# Nanobody design notes: DUF1566 domain-containing protein

The target is a DUF1566 domain-containing protein from *Polaromonas* sp. CF318, and the binder is a nanobody.

Target sequence: MTAPAYNFNGRWGEYDQNVIGAQSRTDGVANTIAMAEAGSEIALKVLHLDFDGLKDLFIPSQTQLQHAYAVAPECFEKTGWYWSSTQGSRYNAFVQHFEYGCSDWLLKASEFRVRAFRAIPL

Starting nanobody: QVQLQESGGGLVQAGGSLRVSCAASGRTSDILVVAWFRQAPGKEREFLAAMVKTIYTKYGDSVRGRFTISRDYAKNSVDLQLDGLRPEDTAVYYCAASNSVRGFYRPERYDYWGQGTQVTVSS

Predicted complex (target, then binder):
Amino acid sequence: MTAPAYNFNGRWGEYDQNVIGAQSRTDGVANTIAMAEAGSEIALKVLHLDFDGLKDLFIPSQTQLQHAYAVAPECFEKTGWYWSSTQGSRYNAFVQHFEYGCSDWLLKASEFRVRAFRAIPL
Amino acid sequence: QVQLQESGGGLVQAGGSLRVSCAASGRTSDILVVAWFRQAPGKEREFLAAMVKTIYTKYGDSVRGRFTISRDYAKNSVDLQLDGLRPEDTAVYYCAASNSVRGFYRPERYDYWGQGTQVTVSS
Repeated sequence: MTAPAYNFNGRWGEYDQNVIGAQSRTDGVANTIAMAEAGSEIALKVLHLDFDGLKDLFIPSQTQLQHAYAVAPECFEKTGWYWSSTQGSRYNAFVQHFEYGCSDWLLKASEFRVRAFRAIPL
Repeated sequence: QVQLQESGGGLVQAGGSLRVSCAASGRTSDILVVAWFRQAPGKEREFLAAMVKTIYTKYGDSVRGRFTISRDYAKNSVDLQLDGLRPEDTAVYYCAASNSVRGFYRPERYDYWGQGTQVTVSS
């Protein structure tokens, strides 16, 4: 499910840019590909990462982050927001906080933390 | 640079199957997308399927449900299984590769191409 503790900060995308195909609440891989196709800095960075044993990374969807909070919250920083790959509108995308499990839809041009997840190779 | 080599084409009866393979060599570490296209005489290259890294696949509408893209880790190849073949599937099948995910349905976005392998489907 998760990559080793690799994370970084970045913007989800540009203000007022609708990314067609990045609206799934469950499929972080498909969202990440759509984001990268549209030029998203964090998606491009995640897809180009090639750590020894840390290939095939993606940005988790809304439900994938919420599941991570439910089953392994200790693997995440308690402060600050984590980006999901789930877009809410041309302006906002889903973020998760790990202290009390709060979530929000925040402006895509903001810089928040990204924790890459590992996909199962096909 | 990257060199792509298709194999597995041939003559097959309608309703039959073939498996075409794309082997990549050279500087392949930067490749994000490997895709299959085909081109029948007098027609433009048609997108069939793509694999982004090892984790995402996409199919063209005309072949969905009949063709399957997969990676063969033993041969280090990206294969396209062609099932339910019809005479209109007769074409040269091409493997292509790109270091970008942008516009992966479009043949002009690919930097590397194989020479093609002929698939001929008889009635």

Every structure and effect described here was computed by a structural model, not measured; the effects are likely but remain unverified.

## 1. K53→Y with R102→K

This round made two swaps in the nanobody, K53→Y in CDR2 and R102→K in CDR3, and computed binding went down sharply. In the starting design, the side chain of K53 hydrogen-bonded to the backbone of target L47, while R102 lay against target E37 and G39. The model could not settle the variant in a trustworthy pose, so its new contacts are unknown. Tyrosine lacks lysine's positive charge and flexible chain, which may have cost the L47 bond, but the two swaps cannot be separated. The starting design remained the working design.

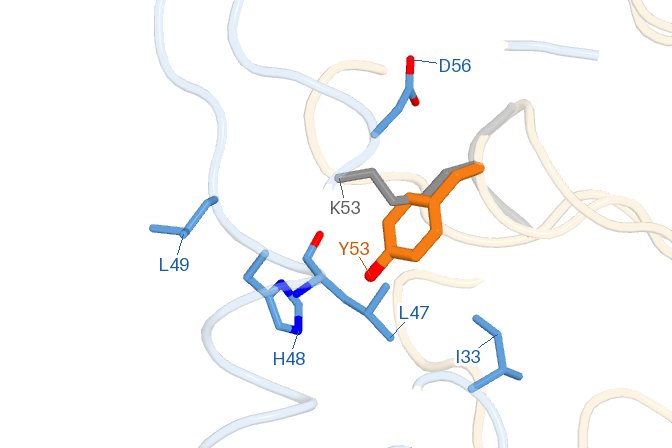
K53→Y laid onto the earlier design's pose, with the old side chain gray, the new one orange and target residues I33, L47, H48, L49 and D56 blue. Dashes in these pictures mark polar contacts in a single prediction; a bond that most other predictions lack is treated as absent in the text.

## 2. Y56→D with G103→Y

Here Y56 in CDR2 became aspartate and G103 in CDR3 became tyrosine. The pair was computed to be strongly unfavorable. Y56 had rested on V29, A30 and I33, a greasy patch of the target, and G103 had only grazed E37. No reliable placement came out for the variant. A small, negatively charged side chain is probably a poor replacement for an aromatic ring on that patch, although G103→Y may have done part of the harm. Neither swap was kept.

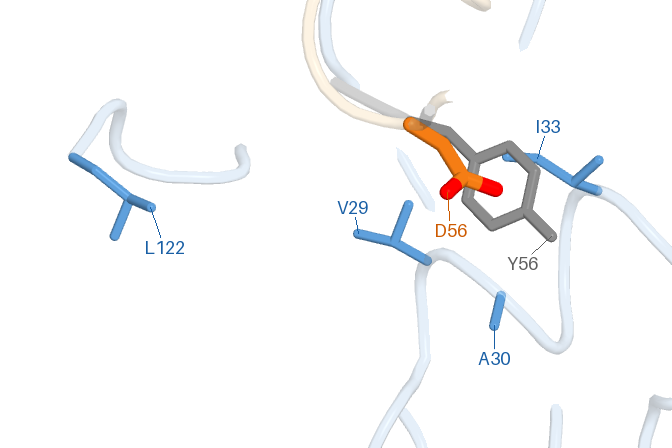
Y56→D in close-up, with target residues V29, A30, I33 and L122.

## 3. Y105→G with R109→G

Two CDR3 residues were swapped for glycine, Y105→G and R109→G, and computed binding went up. Y105 had made only slight contact with target E37, and R109 had no steady contact, so little was given up directly. Elsewhere, L32 in CDR1 now touched L47 as well as H48, and T54 in CDR2 gained a backbone hydrogen bond to D56 and packed against it. Y56 let go of V29 and A30 but kept I33, and Y73 in the framework lost its hydrogen bond to the backbone of L122. Glycine's lack of a side chain may have let the loop settle differently, though the round does not show which swap mattered. Both were carried into the working design.

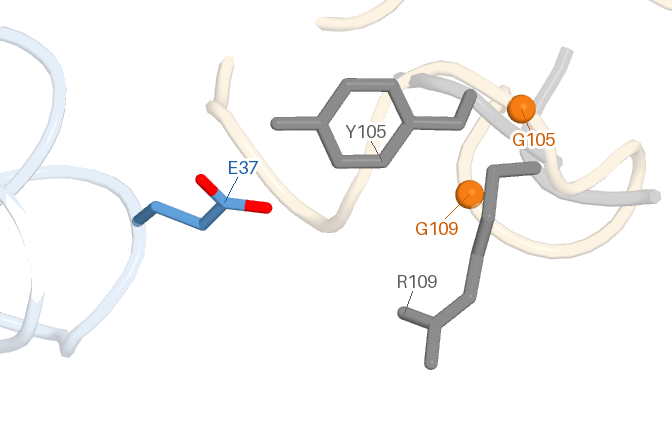
Y105→G and R109→G in close-up, with target residue E37.

## 4. V101→Y

A single CDR3 swap, V101→Y, sent computed binding down sharply. In the working design, V101 sat against target A36 and E37 on a helix. With tyrosine there, the model gave no dependable pose, so it is unclear what the new ring would touch. Valine is compact and greasy, and the likeliest reason for the drop is that tyrosine was too bulky for the space beside A36. The working design kept V101.

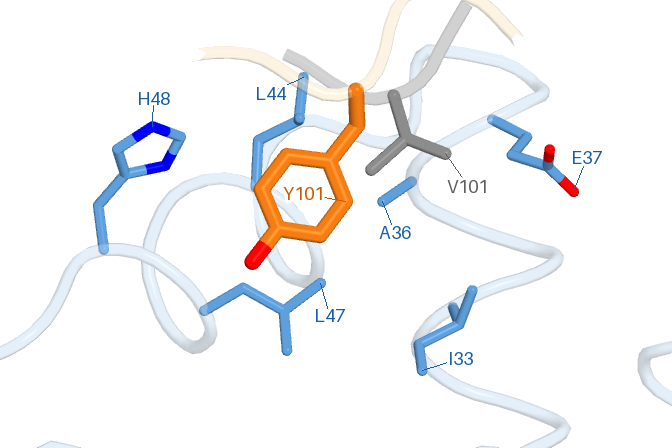
V101→Y in close-up, with target residues I33, A36, E37, L44, L47 and H48.

## 5. Y56→I

Y56 was swapped again, this time alone and for isoleucine, and the change was computed to be strongly unfavorable. Y56 packed against target I33 in the working design; the variant could not be placed with any assurance. Isoleucine is greasy, as I33 is, so greasiness alone was apparently not enough. What it lacks is tyrosine's aromatic ring and hydroxyl, and the loss of one or both may explain the result. Y56 stayed.

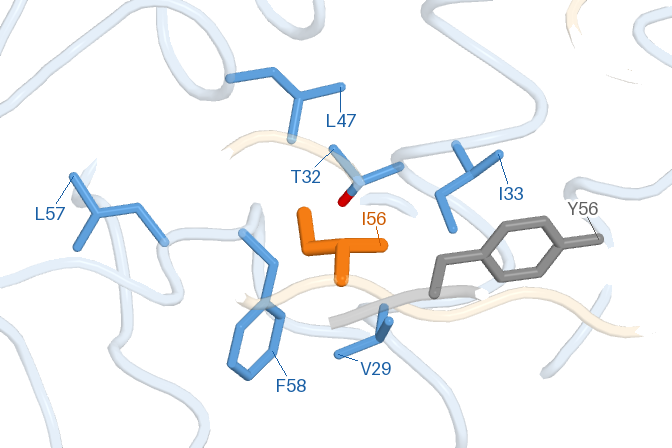
Y56→I in close-up, with target residues V29, T32, I33, L47, L57 and F58.

## 6. Y56→R

With arginine in place of Y56, computed binding went down, though less severely than with isoleucine. This variant did have a readable pose: R56 formed a salt bridge with target D27 and lay against V29 and I33. Meanwhile T54, two positions earlier in CDR2, no longer packed on D56. The new charge pairing looks attractive on paper, yet it did not make up for what was lost, perhaps because arginine has no aromatic ring to set against I33. The working design was unchanged.

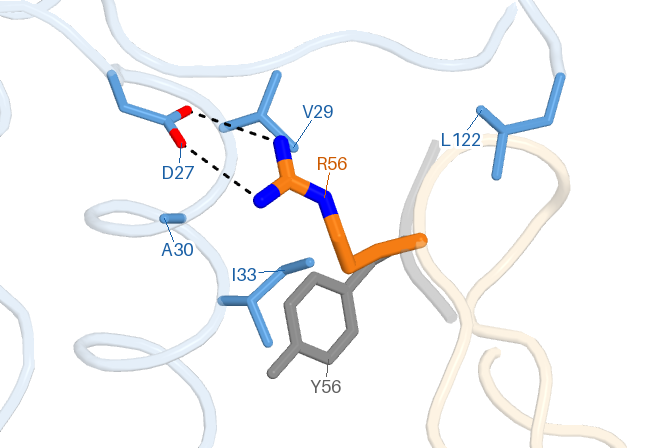
Y56→R in close-up, with target residues D27, V29, A30, I33 and L122.

## 7. R102→Y

In CDR3, R102→Y brought a sharp fall in computed binding. R102 touched target E37 only lightly in the working design, so the size of the fall is more than that contact would suggest. The variant's own contacts could not be read, for want of a credible pose. One plausible factor is charge: arginine is positive and E37 negative, and tyrosine gives up that attraction. R102 was retained.

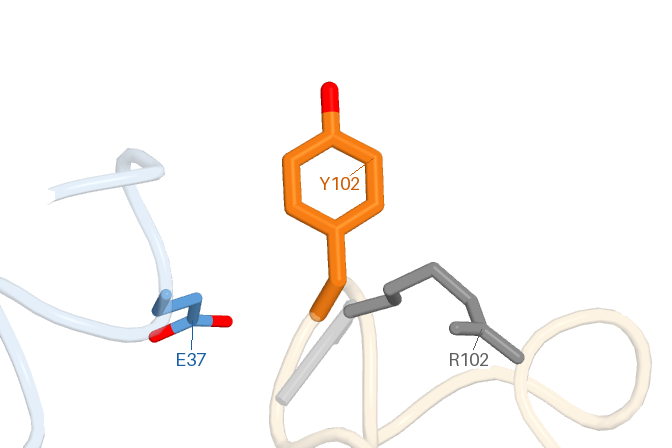
R102→Y in close-up, with target residue E37.

## 8. I55→R with Y56→K

Neighboring CDR2 residues both took on positive charge in this round, through I55→R and Y56→K, and the pair was computed to be strongly unfavorable. I55 had been packed among target V29, D56 and A119, with Y56 beside it on I33. The model found no convincing arrangement for the variant. Although D56 is acidic, V29, A119 and I33 are greasy, and two long charged side chains probably suit them badly. How the blame divides between the swaps is unknown, and both were dropped.

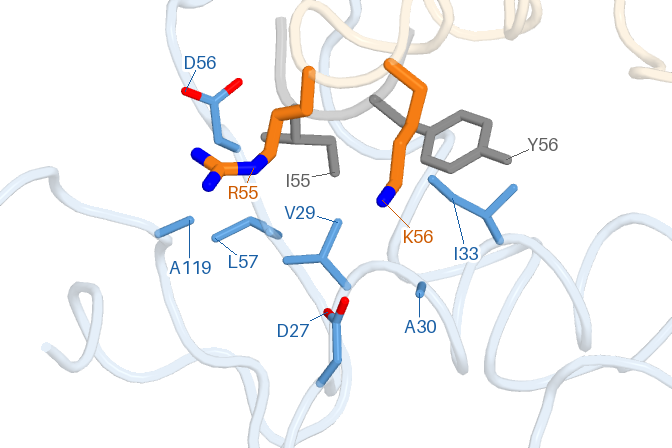
I55→R and Y56→K in close-up, with target residues D27, V29, A30, I33, D56, L57 and A119.

## 9. S29→T with Y56→I

This round joined a CDR1 swap, S29→T, to the Y56→I swap already seen in round 5. Computed binding dropped sharply once more. S29 had no steady contact with the target, while Y56 rested on I33, and the variant gave no pose worth interpreting. Since Y56→I had fared just as badly alone, its loss of the aromatic ring is probably enough to account for the drop; the round says almost nothing about threonine at position 29. The working design kept S29 and Y56.

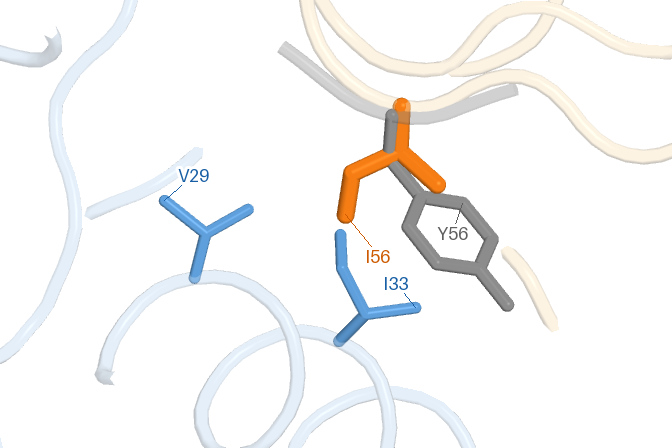
Y56→I laid onto the earlier design's pose, with target residues V29 and I33.

## 10. S29→F

S29 in CDR1 was swapped for phenylalanine, and this was computed to be favorable. Neither the old serine nor the new phenylalanine held a steady contact with the target. The visible changes lay elsewhere: Y73 in the framework now packed on target K55 and D56 and hydrogen-bonded to D56, while T54 stopped packing on D56. Any benefit from F29 would therefore have to be indirect, and the contacts do not show how it arose. The swap joined the working design.

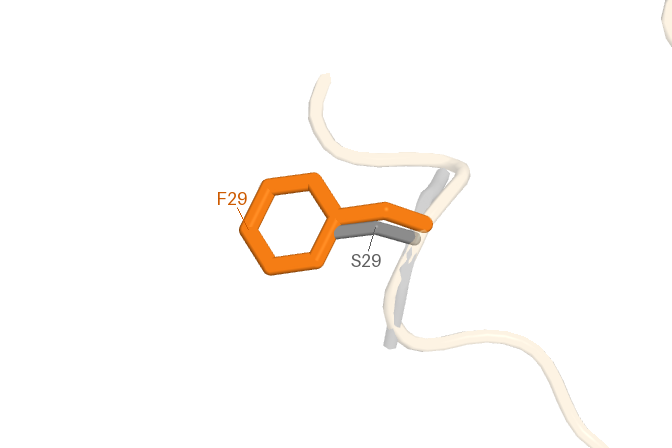
S29→F in close-up, with no target residue near enough to be drawn.

## 11. V34→M

Another CDR1 swap, V34→M, also raised computed binding. Position 34 had no steady contact with the target before or after, and no contact elsewhere in the interface was seen to change. Methionine is longer and more flexible than valine but still greasy, so it may have altered the packing inside the nanobody. That is only a guess, as the contacts leave the gain unexplained. M34 was carried forward.

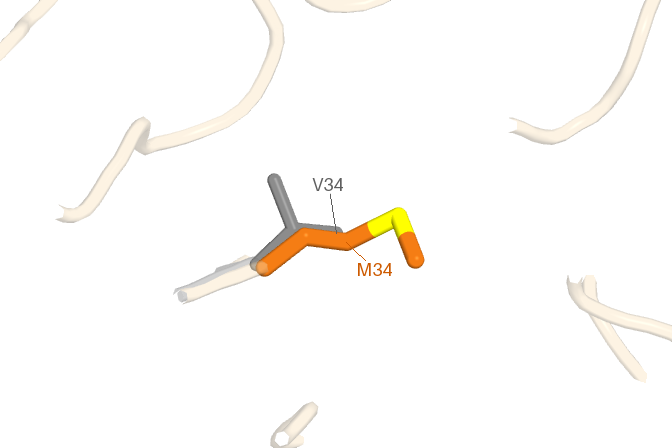
V34→M in close-up, with no target residue near enough to be drawn.

## 12. K53→A with G103→K

K53→A in CDR2 and G103→K in CDR3 were tried together and were computed to be strongly unfavorable. K53's side chain had been hydrogen-bonded to the backbone of target L47, and G103 had offered its own backbone to E37 for another hydrogen bond. The variant's pose was too uncertain to read. Alanine's short side chain cannot make the bond that K53 made, which probably hurt, but the new lysine at 103 may have contributed too. Both positions reverted.

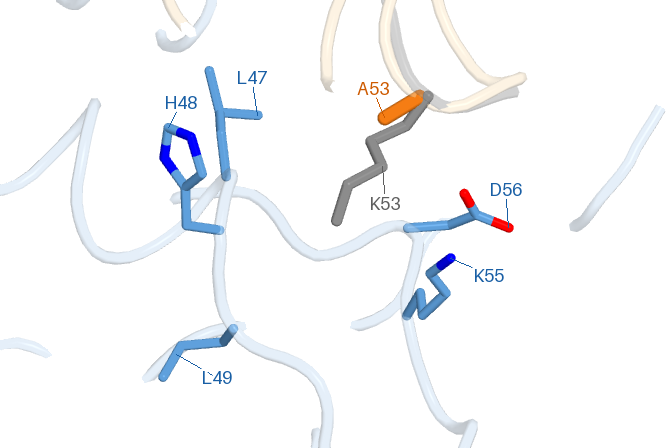
K53→A in close-up, with target residues L47, H48, L49, K55 and D56.

## 13. G103→H

Swapping G103 for histidine lowered computed binding. The glycine's backbone hydrogen bond to target E37 disappeared, and H103 found no steady contact of its own. Its neighbor F104 did begin to pack on E37, but this was evidently no full substitute. Glycine has no side chain, and adding one probably disturbed the close approach of the backbone here. The working design kept G103.

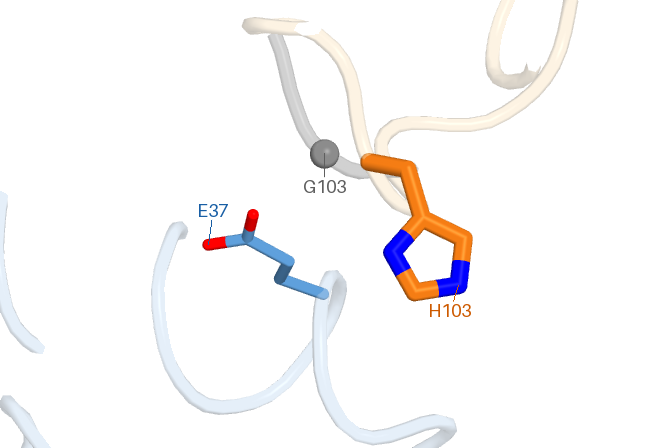
G103→H in close-up, with target residue E37.

## 14. Y110→F

Y110→F, near the end of CDR3, sent computed binding down. Neither residue touched the target steadily, yet G103 lost its backbone hydrogen bond to E37 and F104 came to pack on E37. The swap removes just one hydroxyl group, so that group may have helped hold the loop in shape from within the nanobody. Y110 was kept.

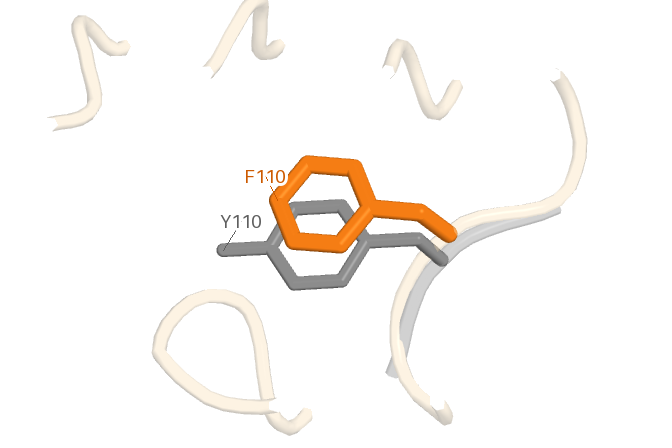
Y110→F in close-up, with no target residue near enough to be drawn.

## 15. G103→Y

Tyrosine at position 103, now tested without a partner, was computed to be unfavorable. As with histidine, the backbone hydrogen bond to target E37 was gone, the new side chain had no steady contact, and F104 packed on E37 instead. The shared pattern suggests that the trouble lies in adding a sizable side chain at this spot. The working design still carried G103.

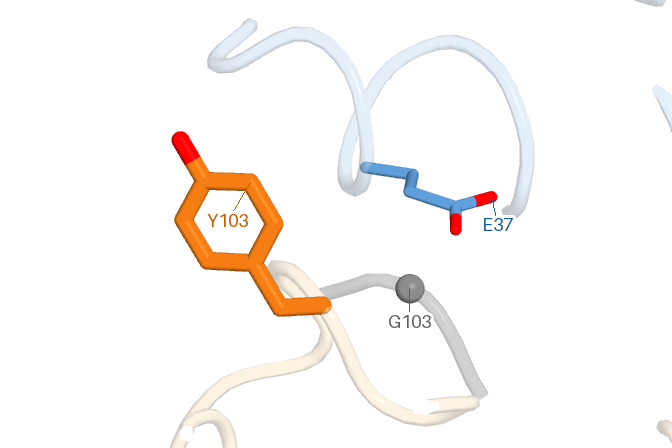
G103→Y in close-up, with target residue E37.

## 16. L32→P with I55→F

L32→P in CDR1 was paired with I55→F in CDR2, and computed binding fell sharply. P32 kept H48 but lost L47. F55 held on to V29, D56 and A119 and added L47 and L57, while K53 newly packed on K55 and hydrogen-bonded to its backbone. F104, however, came away from I33. Proline is shorter than leucine and stiffens the backbone, which may have mattered, but the contacts do not settle which swap did the damage. Neither was adopted.

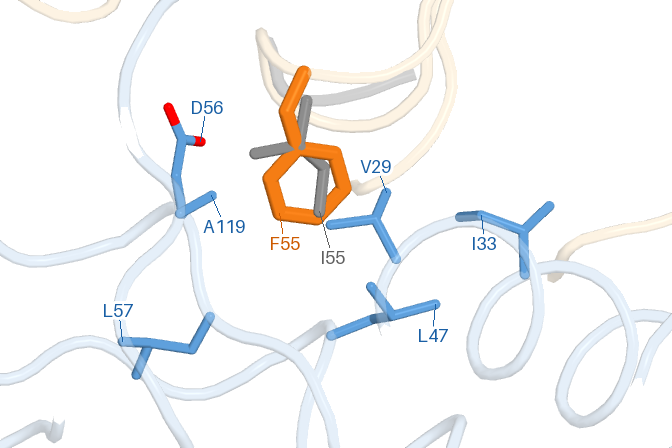
I55→F in close-up, with target residues V29, I33, L47, D56, L57 and A119.

## 17. V52→I with N99→H

This round combined V52→I in CDR2 with N99→H in CDR3, and the result was computed to be strongly unfavorable. Both direct contacts survived: residue 52 still packed on I33, and residue 99 still made its backbone hydrogen bond to H48. K53 gained hydrogen bonds to the backbones of H48 and L49, and I55 gained a backbone one to D56. Against that, Y73 no longer packed on D56, and F104 left I33. These shifts hardly explain so large a drop, and the swaps were not separated. The working design stood.

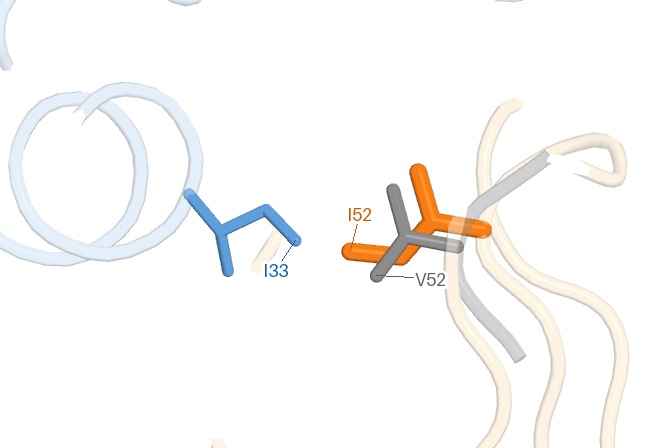
V52→I in close-up, with target residue I33.

## The final design

The overall best was the design reached in round 11, carrying S29→F, V34→M, Y105→G and R109→G. Its computed binding was far better than the starting design's, and its modeled interface is moderately confident.

Final nanobody: QVQLQESGGGLVQAGGSLRVSCAASGRTFDILVMAWFRQAPGKEREFLAAMVKTIYTKYGDSVRGRFTISRDYAKNSVDLQLDGLRPEDTAVYYCAASNSVRGFGRPEGYDYWGQGTQVTVSS

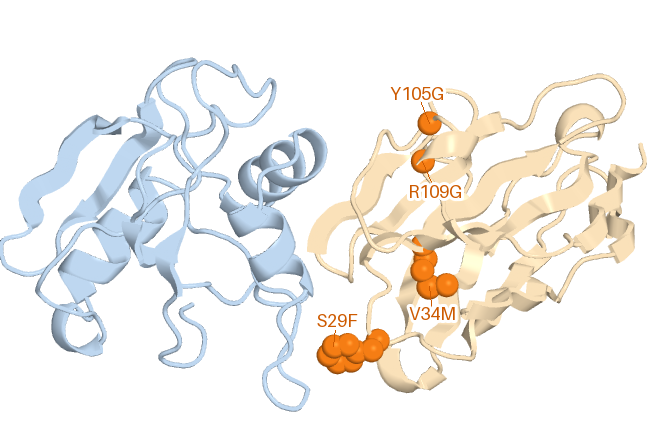
The whole final complex, with the target pale blue, the nanobody pale orange and the side chains that differ from the start shown as orange spheres.

## What this target wants from a binder

The predictions favor a CDR2 that sets greasy and aromatic side chains against the target's V29, I33 and A119. Position 56 is the clearest case: tyrosine was preferred to isoleucine and arginine, each tested alone, and aspartate and lysine fared badly in pairs. I55 and V52 fill the same region, but their replacements were only tried alongside other swaps, so the case for keeping them is weaker. The same doubt covers K53, whose side chain reaches the backbone of L47, and L32, which rests on L47 and H48.

In CDR3, the predictions favor a compact V101 beside A36 and E37, an arginine at 102 and a bare glycine at 103, whose backbone can bond to E37. Tyrosine did poorly at all three positions when tested alone, so bulk is best avoided along this stretch. Y110 seems worth keeping although it does not touch the target.

Positions away from the contacts also mattered: F29, M34 and the glycine pair at 105 and 109 were all predicted to help without steady contacts of their own. New contacts, even a salt bridge, did not guarantee better predicted binding.